# Editing a minibinder against inositol-phosphate phosphatase

The target is an inositol-phosphate phosphatase from a bony vertebrate, possibly just one domain of the enzyme. The binder is a 77-residue miniprotein.

Target sequence: MDMVQLEEEGIGYRDLSKALVLTEIGPKRDPATLKLFLSNMERLLHAKAHGVRVIGSSTLALCHLASGAADAYYQFGLHCWDLAAATVIIREAGGIVMDTSGGPLDLMSCRVVAAGTREMATLIARALQTINYGRDDEK

Starting binder: QRYRVRLEIVERFPDGRLLVVIRVDLRDRNGKEHYVLHAAVARRTPDGRLRLTEIRKASSEEDQEEMLRDFRELLRR

Co-folded model of the target and the binder:
Amino acid sequence: MDMVQLEEEGIGYRDLSKALVLTEIGPKRDPATLKLFLSNMERLLHAKAHGVRVIGSSTLALCHLASGAADAYYQFGLHCWDLAAATVIIREAGGIVMDTSGGPLDLMSCRVVAAGTREMATLIARALQTINYGRDDEK
Amino acid sequence: QRYRVRLEIVERFPDGRLLVVIRVDLRDRNGKEHYVLHAAVARRTPDGRLRLTEIRKASSEEDQEEMLRDFRELLRR
Repeated sequence: MDMVQLEEEGIGYRDLSKALVLTEIGPKRDPATLKLFLSNMERLLHAKAHGVRVIGSSTLALCHLASGAADAYYQFGLHCWDLAAATVIIREAGGIVMDTSGGPLDLMSCRVVAAGTREMATLIARALQTINYGRDDEK
Repeated sequence: QRYRVRLEIVERFPDGRLLVVIRVDLRDRNGKEHYVLHAAVARRTPDGRLRLTEIRKASSEEDQEEMLRDFRELLRR
């Protein structure tokens, strides 16, 4: 079985290289969910992110990413109508959006990673532990 | 579970700034239709991409018209 090498060759197995990562606290504030949120910040810092910041507005944070003021964004608990706007903001700027699993974006999953490059988005996704908010198309 | 996302440029300014609207149309599981609007300021980059810099979410068409008026006043300053 072949070892999967990241075929980009120029990206390899990079840490986050002092990336500034933006995120937002989701709507669930129970202790278990907050522990997962804080754990994800710690995981990113251990992966050598420069910082993880909360702005207070998901769409404004995505505009900062689109302008180059930050390097990546992730969120759990973002409803599909805001996720749809996030997709437009980032893709129109030439960036990448994906599911936090690293797979194709699913607007109903309430989760997203965005970055200026697929390599950065993939690195973020690999570092994250999922926080389950359910789906917008269920129940 | 149907949704539709559209971006429309609703006004262009002489300095190259654009007012854009992102409309998200949704249908809930009861078949009732909903929509969400986002009004934004954007510019085209030299390679033709749009970079959105300010964005606000509207809850109705009346809110959208008020937001567009506010953005127009800010952009004319």

The site is mostly helical. Its central stretch, from Cys80 to Ala93, presents hydrophobic residues such as Trp81, Ala85, Val88 and Ile89 alongside the acidic Asp82 and Glu92. The binder meets it mainly with four β-strands.

Every structure here, and every verdict on binding, is computed rather than measured. Each candidate is built from the incumbent, the best design so far, and compared with it.

## Arg49 to Pro

The binder's Arg49, on strand 4, rests against the target's Ala93 and Gly94. As a result of the edit to Pro, predicted affinity is lost.

The candidate has no reliable bound structure. Proline restricts the backbone and lacks an amide hydrogen, so it may distort the strand.

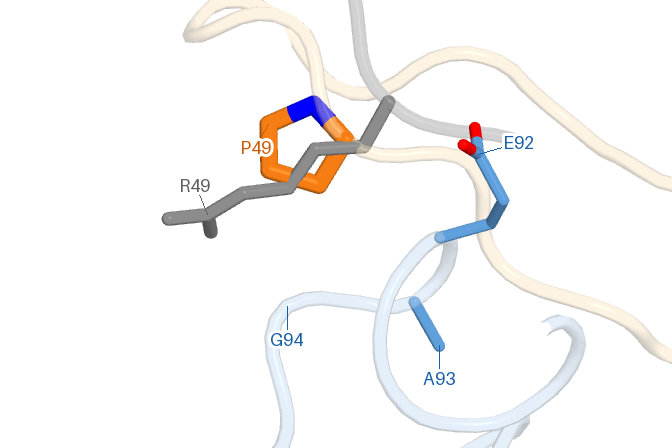
Arg49 to Pro near the target's Glu92, Ala93 and Gly94, with the old side chain in gray, the new one in orange and target residues in blue. Dashes in these pictures mark polar contacts in a single prediction; some don't hold up in repeat predictions, and the text doesn't count them.

## Leu50 to Tyr

Next door, Leu50 touches the target's Glu92 and makes backbone-to-backbone hydrogen bonds with Glu92 and Ala93. Tyr here may render the binder less potent than the incumbent, the prediction suggests.

Its placement is uncertain. Tyr has the same backbone groups, but its ring might push them out of alignment.

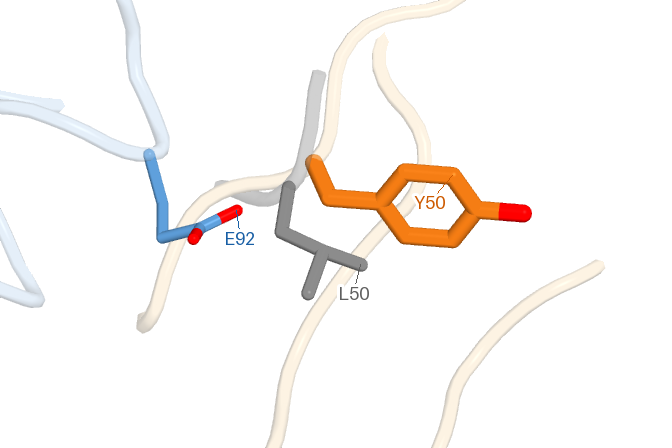
Leu50 to Tyr, laid onto the earlier design's pose, beside the target's Glu92.

## Ile22 to Ala

On strand 2, Ile22 sits against the target's Ala85 and Val88. Should the binder carry Ala instead, its affinity is expected to fall.

No convincing complex emerges. A lone methyl group probably leaves a gap over this hydrophobic patch.

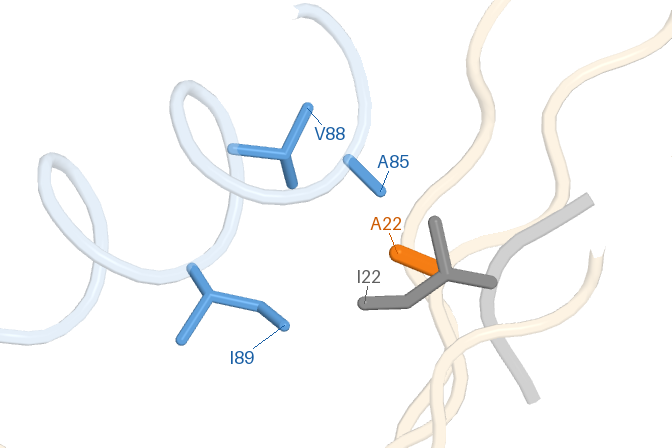
Ile22 to Ala, with the target's Ala85, Val88 and Ile89.

## His38 to Asn

His38, on strand 3, touches the target's Ala85. Changing it to Asn leaves predicted binding about as is.

Asn still reaches Ala85, suggesting that a compact polar side chain suffices. Elsewhere, the binder's Leu7 picks up Glu92 and its Ile22 picks up Ile89, while its Arg29 loses a hydrogen bond to the target's Glu138 backbone. The incumbent keeps His.

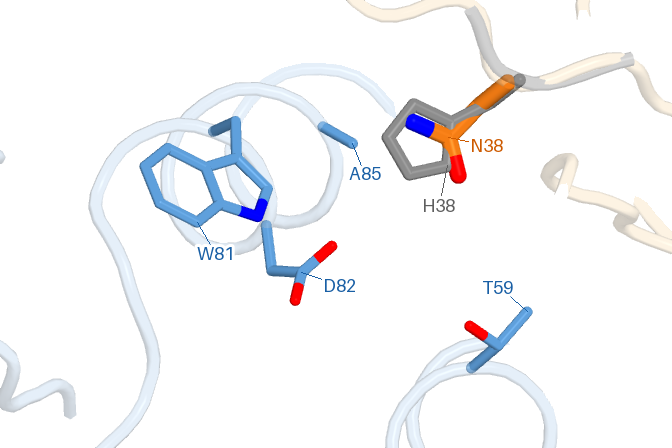
His38 to Asn, with the target's Thr59, Trp81, Asp82 and Ala85.

## Leu50 to Glu

This edit returns to Leu50, which lies against the target's Glu92 and bonds to the backbone there. With Glu, computed affinity drops.

The binding mode is unresolved. Repulsion from Glu92 could contribute, but uncharged Tyr also does worse, so Leu's size and hydrophobic shape may be what matters.

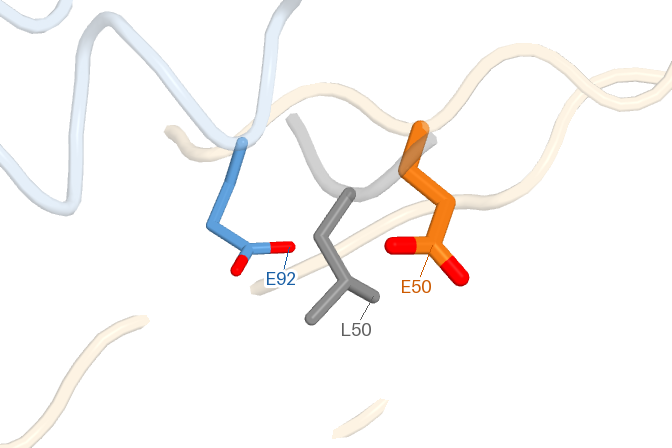
Leu50 to Glu, superimposed on the earlier design's pose, beside the target's Glu92.

## Arg51 to Asp

The binder's Arg51 lies along the target's Ala66 and Ser67. Asp is predicted to make the binder less potent.

There is no trustworthy structure to inspect. Asp is shorter, oppositely charged and poorly suited to strands, and any of these could be responsible.

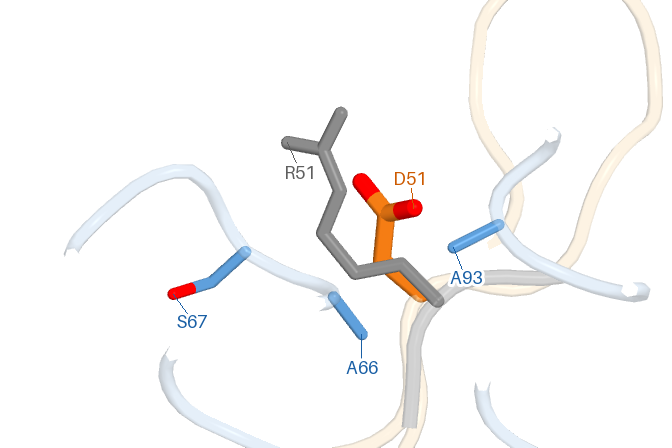
Arg51 to Asp, with the target's Ala66, Ser67 and Ala93.

## Tyr3 to Phe

Tyr3, on strand 1, nestles against the target's Leu107 and Met108. If the binder carries Phe, its modelled affinity falls.

The candidate cannot be placed with confidence. Only a hydroxyl is removed, and the original contacts do not explain why it matters.

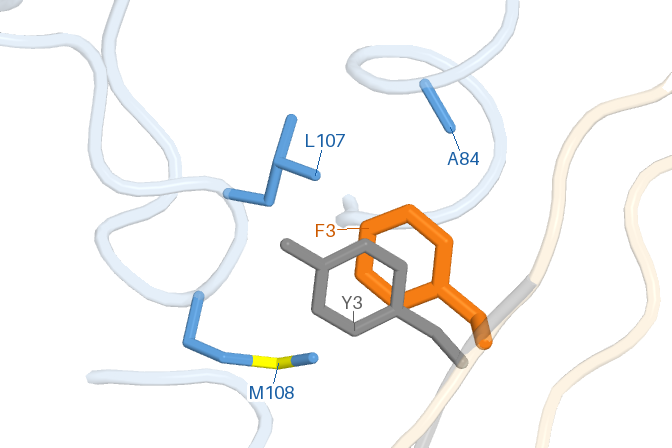
Tyr3 to Phe, with the target's Ala84, Leu107 and Met108.

## Ile22 to Leu

Here Ile22, which covers the target's Ala85 and Val88, becomes its isomer Leu. The edit weakens predicted binding.

Again the complex is poorly defined. Since Leu matches Ile in size and hydrophobicity, shape seems important too: Ile branches next to the backbone, which suits a strand.

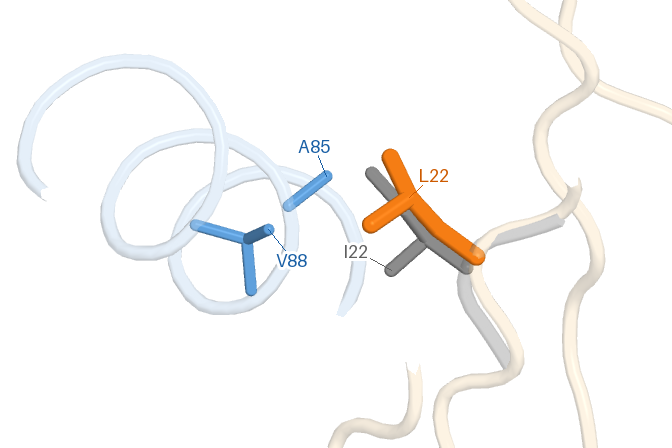
Ile22 to Leu, with the target's Ala85 and Val88.

## Leu7 to Arg

The binder's Leu7, on strand 1, touches the target's Val88. As a result of the edit to Arg, a great deal of predicted affinity is gained.

Arg keeps the Val88 contact and adds a salt bridge to Glu92. Its hydrocarbon stem likely stands in for Leu while its charged tip reaches the acid. This candidate becomes the incumbent.

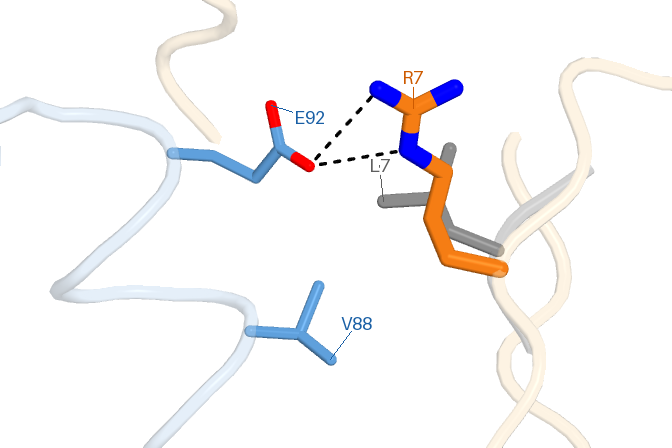
Leu7 to Arg, with the target's Val88 and Glu92.

## Leu52 to Tyr

On strand 4, Leu52 contacts the target's Ile89. Tyr may render the binder far more potent than the incumbent, according to the prediction.

Tyr retains Ile89, and also leans on Glu92 and hydrogen-bonds to it. A ring with a polar tip seems well matched to this border between hydrophobic and charged surface. The binder's Leu26 gains contact with Trp81 and its His38 with Asp82, while its Arg49 lets go of Ala93 and its Lys57 of Trp81. The new incumbent carries both Arg7 and Tyr52.

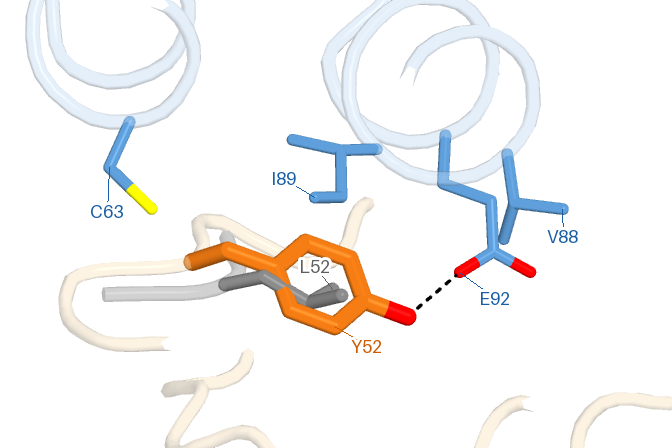
Leu52 to Tyr, with the target's Cys63, Val88, Ile89 and Glu92.

## His38 to Tyr

In this incumbent, His38 hydrogen-bonds to the target's Trp81 backbone and touches Asp82 and Ala85. Should the binder carry Tyr here, its affinity is expected to fall sharply.

Tyr keeps the Trp81 bond and the Ala85 contact, and even hydrogen-bonds to Asp82. However, the binder's Ile22 loses Ala85 and Val88. The larger ring may prop the surfaces apart, which would fit the earlier tolerance of small Asn.

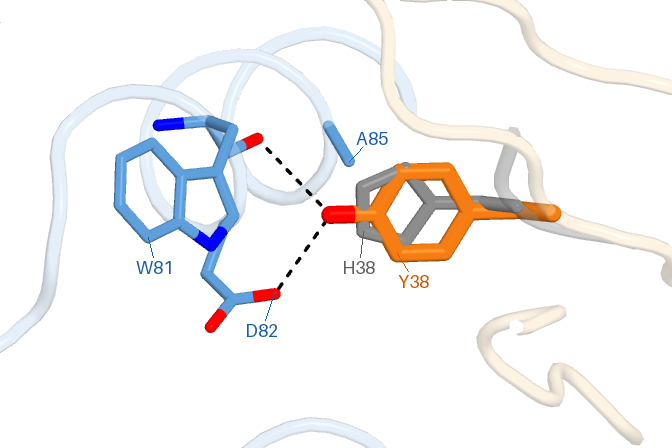
His38 to Tyr, with the target's Trp81, Asp82 and Ala85.

## Ile55 to Glu

Ile55, on strand 4, sits against the target's Thr59 and Ile89. Changing it to Glu greatly weakens computed binding.

Glu touches the same residues, and the binder's Ile22 gains Ile89. The likely cost is partly burying a charge with no partner to compensate.

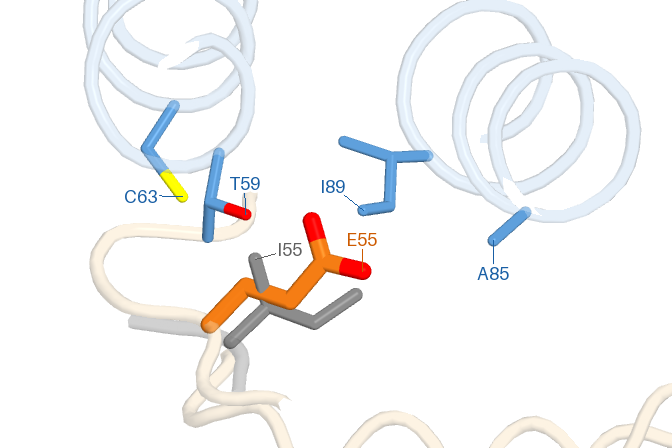
Ile55 to Glu, with the target's Thr59, Cys63, Ala85 and Ile89.

## Leu19 to Val

The binder's Leu19, on strand 2, has no consistent contact with the target. With Val, much of the predicted affinity is lost.

No dependable complex forms, and interface contacts offer no explanation. Leu19 may support the binder's own fold.

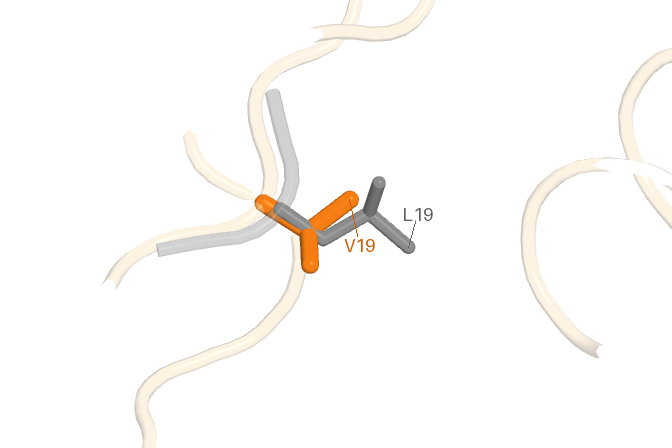
Leu19 to Val, with no target residue close enough to draw.

## Thr53 to Ser

Thr53, on strand 4, only grazes the target's Cys63. Ser is predicted to leave the binder far less potent.

Ser brushes Leu60 and Cys63, and the binder's Lys57 gains contact with Asp82. But its Leu50 loses both the backbone hydrogen bond and the contact with Glu92. Thr's branched side chain may help hold this strand in position.

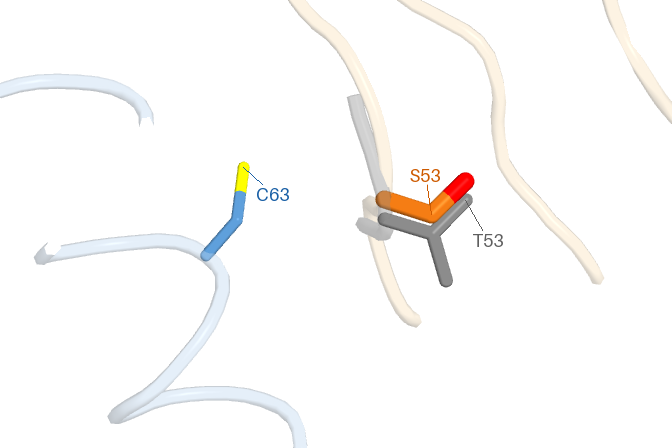
Thr53 to Ser, with the target's Cys63.

## Leu26 to Val

On strand 2, Leu26 rests on the target's Trp81. If the binder carries Val, its modelled affinity drops steeply.

Val still touches Trp81 and also meets Cys80, so the contacts do not account for the drop. The shorter side chain may cover the tryptophan less snugly.

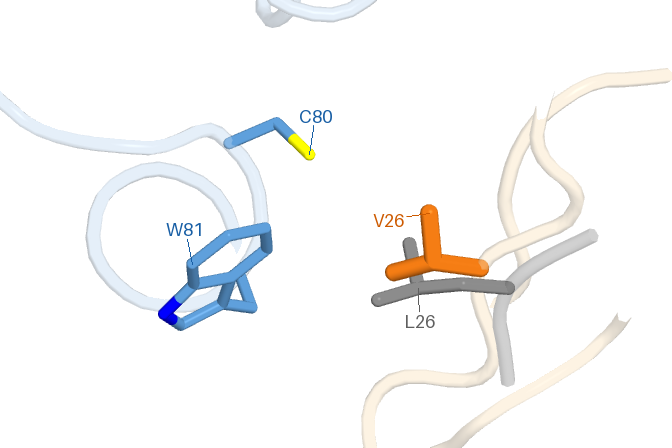
Leu26 to Val, with the target's Cys80 and Trp81.

## Ile22 to Asn

Ile22 still lies against the target's Ala85 and Val88. Changing it to Asn strongly weakens predicted binding.

Asn scarcely reaches Val88. Although the binder's Val5 picks up that residue, its Val24 and Leu26 lose Trp81, and its His38 loses the hydrogen bond to Trp81's backbone. Together with Ala and Leu, this suggests the position needs both Ile's hydrophobic bulk and its shape.

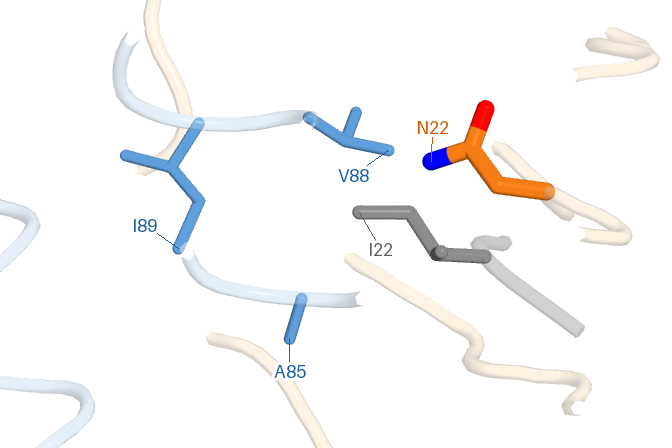
Ile22 to Asn, with the target's Ala85, Val88 and Ile89.

## What this target wants

The best design combines Leu7 to Arg with Leu52 to Tyr. It is predicted to bind far better than the start, with a confidently modelled interface.

Final binder: QRYRVRREIVERFPDGRLLVVIRVDLRDRNGKEHYVLHAAVARRTPDGRLRYTEIRKASSEEDQEEMLRDFRELLRR

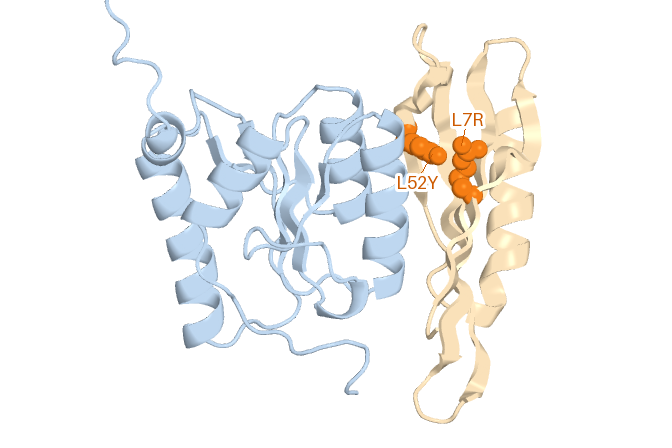
The final complex, with the target in pale blue, the binder in pale orange and the side chains that differ from the start as orange spheres.

The predictions favor a closely fitted hydrophobic center: the binder's Ile22 over Ala85 and Val88, its Ile55 against Thr59 and Ile89, and its Leu26 on Trp81, joined there by the untested Val24 and Val36. Position 38 appears to need a compact polar residue such as His.

At the edge, they favor engaging the target's Glu92 while preserving hydrophobic contact. The binder's Arg7 supplies a salt bridge, Tyr52 a side-chain hydrogen bond, and Leu50 a backbone one. Tyr3 is best kept against the target's Leu107 and Met108, as are Arg49 near Gly94 and Arg51 near Ser67.

They disfavor polar or charged replacements in the hydrophobic center, extra bulk at binder positions 38 and 50, and proline or acidic residues where tried on strand 4. Even conservative swaps deserve caution, including at Leu19 and Thr53, which have little or no contact with the target.